Designing a minibinder against CutA

The target is the divalent-cation tolerance protein CutA from a Gemmatimonadota bacterium. Its site combines a helical surface, running from Val16 to Glu27, with the neighboring Asp13 and an acid-rich stretch from Val75 to Asp81. That description needs its numbering from the sequence.

Target sequence: MKTDVAIILASYDNEVEATAMVRDLIEDRLIACGNILPAMRSIYCWEGEVEEEEEVLVMLKTTDSMSSSVVSRIVDDHSYDTPEVIKLAVEDGYEPYLTWVRGATMGEIG

Starting binder, 90 residues: GAASEEEEERRREKAARWIRLMLKALRWYLEKGMSIEELLRLVRELVRRYAARRHLREEEAEELARELEARVIEAYREYLRERRRRRRRQ

In silico complex, binder last:
Amino acid sequence: MKTDVAIILASYDNEVEATAMVRDLIEDRLIACGNILPAMRSIYCWEGEVEEEEEVLVMLKTTDSMSSSVVSRIVDDHSYDTPEVIKLAVEDGYEPYLTWVRGATMGEIG
Amino acid sequence: GAASEEEEERRREKAARWIRLMLKALRWYLEKGMSIEELLRLVRELVRRYAARRHLREEEAEELARELEARVIEAYREYLRERRRRRRRQ
């Protein structure tokens, strides 16, 4: 049985934009926290060539009920045309932490 | 045509949302003590990255930079006025 907690992964090409988004989502109580993982290397194939660039990965902790709003906000405000925004279901976890995530995202929205 | 106008409006709406987000970050840096000169340099860097990602023409990028700079300067003036009000109310 899966929990109602979700992780959202998103990528940015700079730390300022990533931090701005995380702070904005927290202020609106759409996420409980965000981890910002600096200086990751993104390696992929584009038009037949292997490309590499430096990016920032954010890992956002939220709930199923908030997740579509989180995804929409990231997409709408992102500088990328097609940003990486992926939702992961949380199957299980340390219950006091999961409880904290639920509480942090139960604030007022709008 | 109408399709071209819709695309232009969509691009403007996206830029506006991005500007609002960046301005929130720049206001926070201002409150943490970043000088106005440093903020304006950061604006130019942020716009350069955005313009590259969105494939903006040079004129479009300059217009965006001027708009964000104007908003930052306005925020700076508000910040100075608010600091004066806080001191008077103490």

All structures and outcomes here are unverified predictions from a structural model, not measurements. The binder meets the site with its first two helices. Each candidate mutates the working design, meaning the best binder so far, and is compared with it.

M22I with R53M: keep or toss? Binder Met22 packs on target Glu17, while binder Arg53 forms salt bridges with target Asp13 and Glu53 and a hydrogen bond with Tyr80. Toss; predicted binding worsens. Ile22 still meets Glu17, and Met53 rests against target Asp13, Ser79 and Tyr80 without polar bonds. Losing those bonds beside acidic residues is a plausible cost, though Ile22 may contribute.

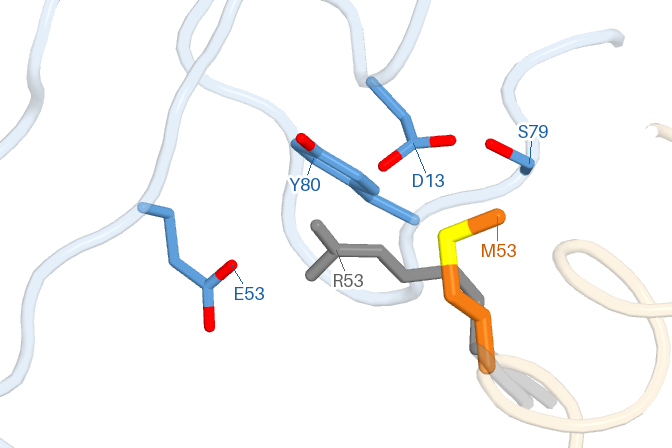
R53M beside target Asp13, Glu53, Ser79 and Tyr80, with the old side chain gray, the new one orange and target residues blue. Here and below, any dashes link polar atoms that lie close in one sampled model; only those that persist from model to model count as bonds in the text.

Does R53M with R54N make the binder stickier? Binder Arg53 pairs with target Asp13 and Glu53, and binder Arg54 with target Asp81. No, it is predicted to be less sticky. Met53 again only packs, and Asn54 hydrogen-bonds to the target's Ser79 backbone. Binder Lys14 leaves the backbone of target Val75, Asp76 and His78 for Ser79 and Asp81. The new bonds apparently fail to repay those lost.

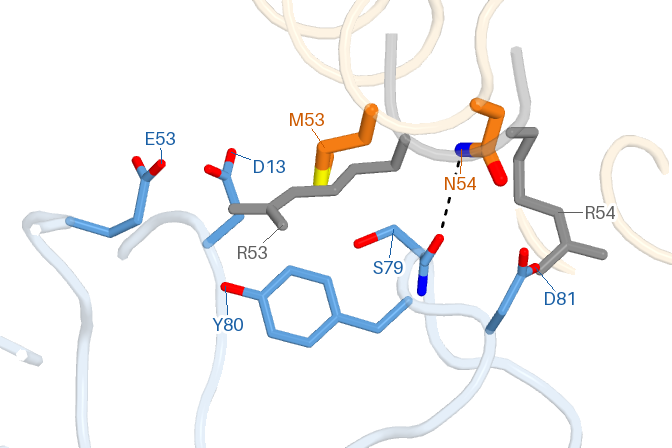
R53M and R54N near target Asp13, Glu53, Ser79, Tyr80 and Asp81.

Would K24T with A25F give a stronger or weaker binder? Binder Lys24 forms salt bridges with target Asp24 and Glu27, and binder Ala25 sits against target Ala20. Much weaker, the model predicts. Thr24 makes no lasting contact, while Phe25 spreads over target Val16, Thr19, Ala20 and Arg23. The missing charge, a bulky ring where the helices come close, or both could be responsible.

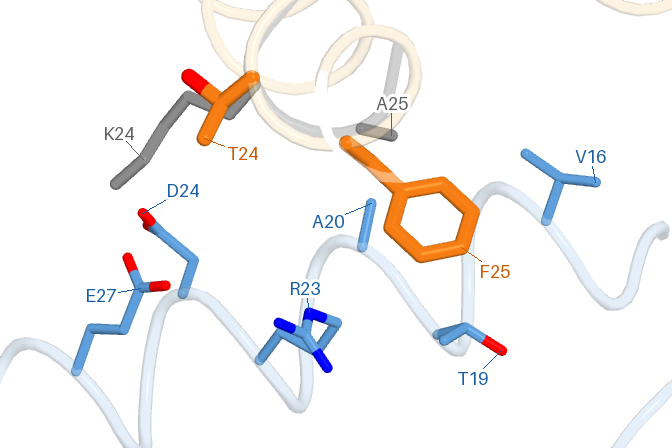
K24T and A25F facing target Val16, Thr19, Ala20, Arg23, Asp24 and Glu27.

Would R17W, L21F, R53N and R54A together hurt the binder's grip? Binder Arg17 touches target Asp76 and Asp77, binder Leu21 covers target Ala20, Met21 and Asp24, and the arginines at 53 and 54 supply salt bridges. Yes, predicted binding weakens sharply. The model cannot place this candidate reliably. Stripping positive charge from an acidic site while adding bulk may explain it, but no single mutation can be blamed.

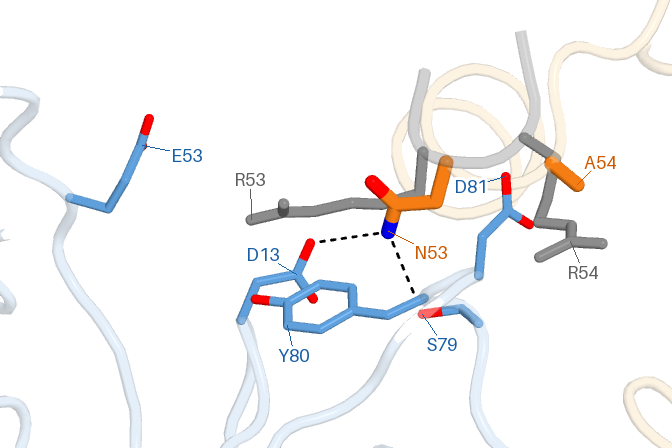
R53N and R54A with target Asp13, Glu53, Ser79, Tyr80 and Asp81.

Would skipping A52R with H55R mean missing a better binder? Neither binder Ala52 nor His55 has a lasting target contact. Yes, it is predicted to bind better, and it becomes the working design. Arg52 stays clear of the target, and Arg55 only grazes target Glu47. The contacts explain little, though extra positive charge may suit this acidic surface.

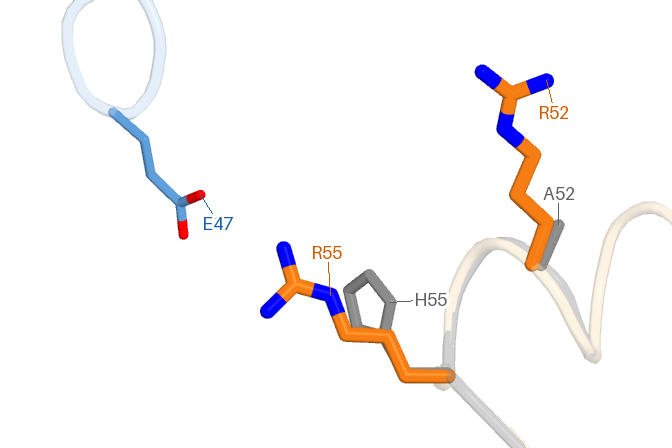
A52R and H55R with target Glu47.

What is the likely effect of E8L, A25G, R53H and R54Q? Binder Glu8 is away from the interface, Ala25 meets target Ala20, and Arg53 and Arg54 still hold their salt bridges. Likely a gain in binding, so all four carry forward. Leu8 makes no contact, and Gly25 just brushes Ala20. His53 hydrogen-bonds to target Asp13 and packs on Ser79 and Tyr80, while Gln54 bonds to the Ser79 backbone. Shorter polar side chains may fit here more snugly, but the credit belongs to the group.

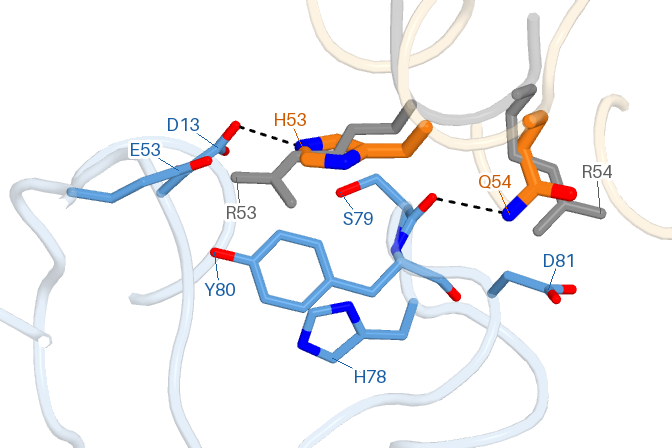
R53H and R54Q among target Asp13, Glu53, His78, Ser79, Tyr80 and Asp81.

L21V with Y29F: keep or toss? Binder Leu21 lies on target Ala20, Met21 and Asp24, and binder Tyr29 on target Val16. Toss; computed binding falls steeply. Val21 keeps Ala20 and Met21 but trades Asp24 for Asp77, and Phe29 stays on Val16. Valine may fill the space poorly and favors helices less than leucine, but such modest contact changes do not explain so large a loss.

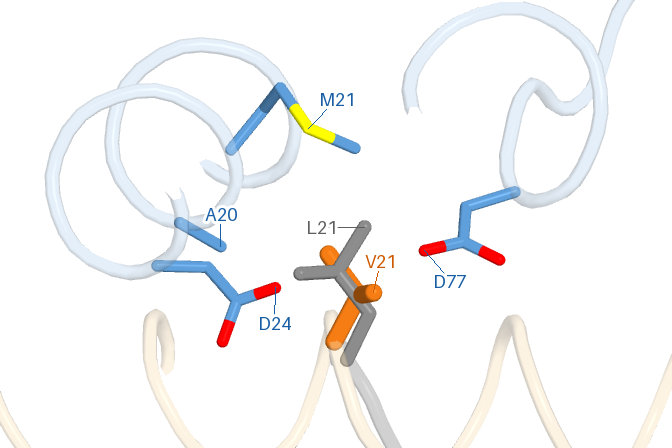
L21V against target Ala20, Met21, Asp24 and Asp77.

Does W28L with H53N make the binder stickier? Binder Trp28 leans on target Arg23, and binder His53 touches target Asp13, Ser79 and Tyr80. No, it is modelled as about equally sticky, and the working design stays. Leu28 still meets Arg23. Asn53 lets go of Ser79 but keeps the Asp13 hydrogen bond and Tyr80 packing, which may be enough.

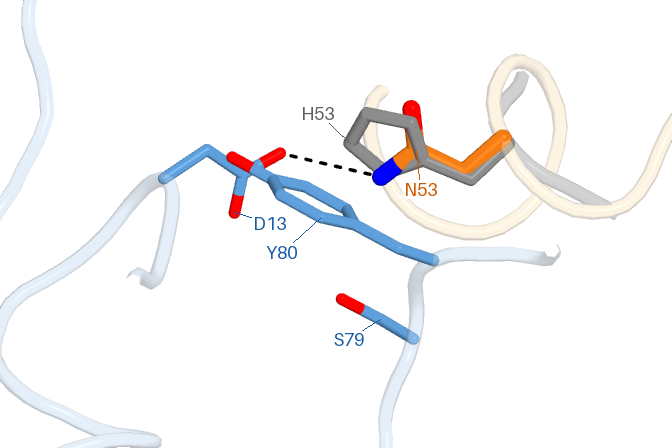
H53N beside target Asp13, Ser79 and Tyr80.

Would R17I with L21K give a stronger or weaker binder? Binder Arg17 bonds to the backbone of target Asp76 and pairs with Asp77, while binder Leu21 covers target Ala20, Met21 and Asp24. Far weaker in the prediction, with no dependable binding arrangement. Both mutations plausibly mismatch the surface: isoleucine cannot bond to the acids, and lysine brings a charge to a largely nonpolar patch.

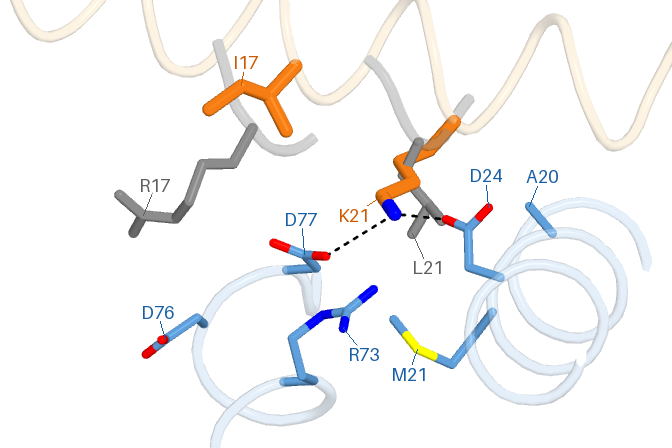
R17I and L21K with target Ala20, Met21, Asp24, Arg73, Asp76 and Asp77.

Would M22L with Q54N hurt the grip? Binder Met22 packs on target Val16 and Glu17, and binder Gln54 bonds to the target's Ser79 backbone. Yes, binding is expected to weaken. Both replacements keep those contacts, yet binder Lys14 shifts from target Asp76 and His78 to Ser79 and Asp81, and binder His53 loses Ser79. The earlier Asn54 candidate shows a similar Lys14 shift, suggesting that the shorter amide disturbs its neighbors.

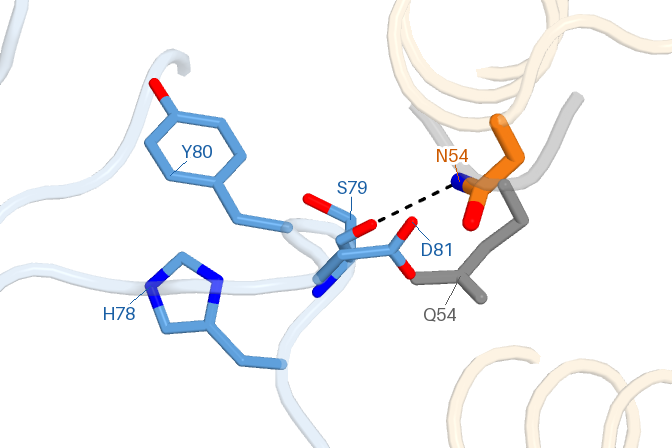
Q54N near target His78, Ser79, Tyr80 and Asp81.

Would skipping L46G with H53L mean missing a better binder? Binder Leu46 packs on target Asn14 and Val16, and binder His53 hydrogen-bonds to target Asp13. No, predicted binding declines drastically, and the model finds no convincing placement. Glycine removes a packing side chain and may loosen the second helix, while leucine cannot make the Asp13 bond.

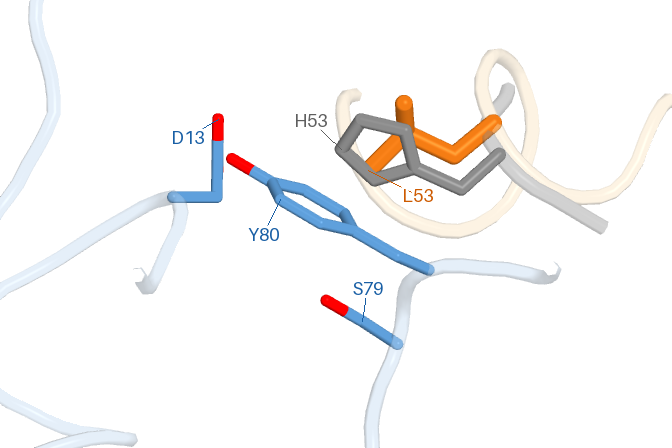
H53L with target Asp13, Ser79 and Tyr80.

What is the likely effect of L23V with W28L? Binder Leu23 has no lasting target contact, and binder Trp28 rests on target Arg23. Likely a gain in binding, and this becomes the working design. Val23 stays off the target, Leu28 keeps Arg23, and binder Trp18 gains a hydrogen bond to target Glu17. A small resettling of the first helix could be the reason. W28L brings no net gain alongside H53N, so its own share is uncertain.

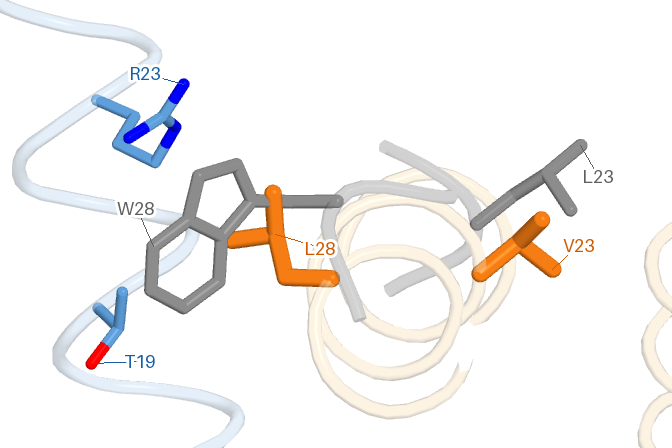
L23V and W28L near target Thr19 and Arg23.

G25A, H53R, Q54R and R55H, all returns to starting residues: keep or toss? Binder Gly25 grazes target Val16 and Ala20, and binder Arg55 grazes target Trp46 and Glu47. Binder His53 bonds to target Asp13, and Gln54 to the target's Ser79 and Tyr80 backbone. Toss; predicted binding is much worse. Ala25 packs on Ala20, His55 loses contact, and the arginines restore salt bridges to target Asp13, Glu53 and Asp81. However, binder Trp18 loses target Glu17, and binder Met22 and Leu26 lose Val16. Close seating of the first helix may matter more than those salt bridges.

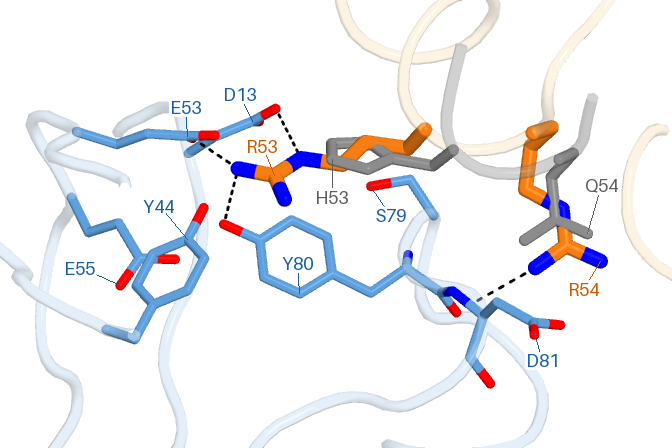
H53R and Q54R among target Asp13, Glu53, Ser79, Tyr80 and Asp81.

Do L26K, L28F, R49F and H53W make the binder stickier? Binder Leu26 and Leu28 pack on target Val16 and Arg23 respectively, while binder Arg49 and His53 both hydrogen-bond to target Asp13. No, it is predicted to be far less sticky, and its position on the target is uncertain. A charge beside Val16 and large rings around Asp13 are both plausible causes.

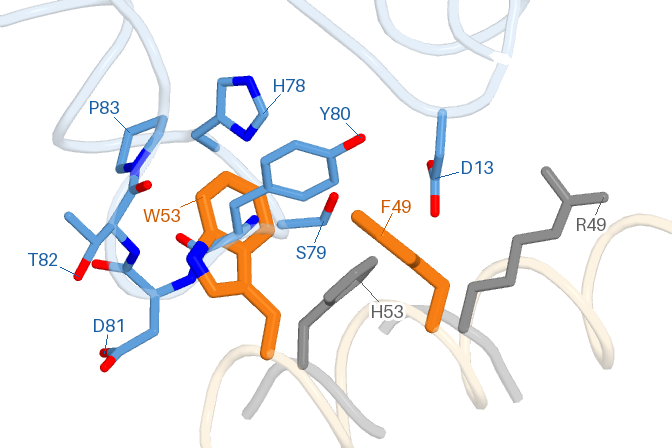
R49F and H53W laid onto the working design's pose, near target Asp13, Ser79, Tyr80 and Asp81.

Would A2P with R41A give a stronger or weaker binder? Neither binder Ala2 nor Arg41 holds on to the target. Neither; predicted binding is comparable, and the working design stays. The new residues also sit outside the interface. Binder Arg20 gains a salt bridge to target Asp24, without evident benefit.

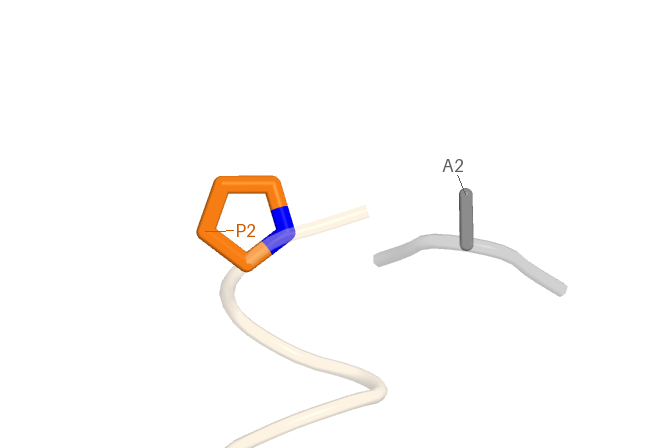
A2P with the old binder laid onto the new pose, and no target residue close enough to draw.

Would Y79W with R84G hurt the grip? Binder Tyr79 and Arg84 lie in the third helix, with no lasting target contact. No, predicted binding holds steady, and neither mutation is kept. The replacements make no contact either, which probably explains the indifference.

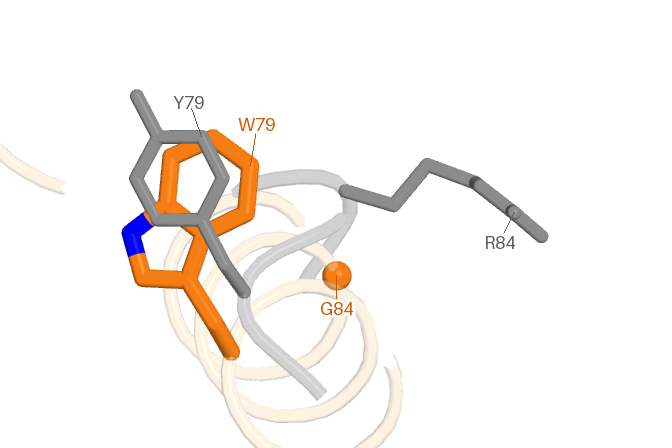
Y79W and R84G, with no target residue close enough to draw.

The best design overall is the L23V with W28L candidate, which also carries E8L, A25G, A52R, R53H, R54Q and H55R. It is predicted to bind far better than the starting binder, with a confidently modelled interface.

Final sequence: GAASEEELERRREKAARWIRLMVKGLRLYLEKGMSIEELLRLVRELVRRYARHQRLREEEAEELARELEARVIEAYREYLRERRRRRRRQ

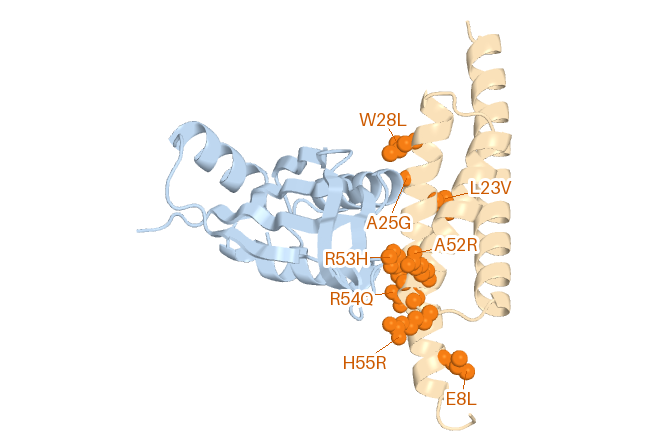
The final complex, with the target pale blue, the binder pale orange and side chains that differ from the start as orange spheres.

The predictions favor a nonpolar center with polar edges, although every mutation is tested in company. In the center, binder Leu21 covers target Ala20 and Met21, and binder Met22, Leu26, Tyr29 and Leu46 gather around target Val16. Binder position 25 fares best small, and leucine suffices at 28 against target Arg23. At the edges, binder Lys14 and Arg17 hold the target's Val75 to His78 stretch, binder Lys24 pairs with target Asp24 and Glu27, and binder Trp18 bonds to target Glu17.

On the second helix, the predictions favor Arg49 bonding to the target's Asp13 backbone, Tyr50 on target Ser79, a compact hydrogen-bonding residue such as histidine at 53, and glutamine at 54 reaching the Ser79 and Tyr80 backbone. They disfavor candidates that put charge or extra bulk in the center, shrink its leucines, remove the positive charge at binder 17 or 24, or place a hydrophobic residue at 53.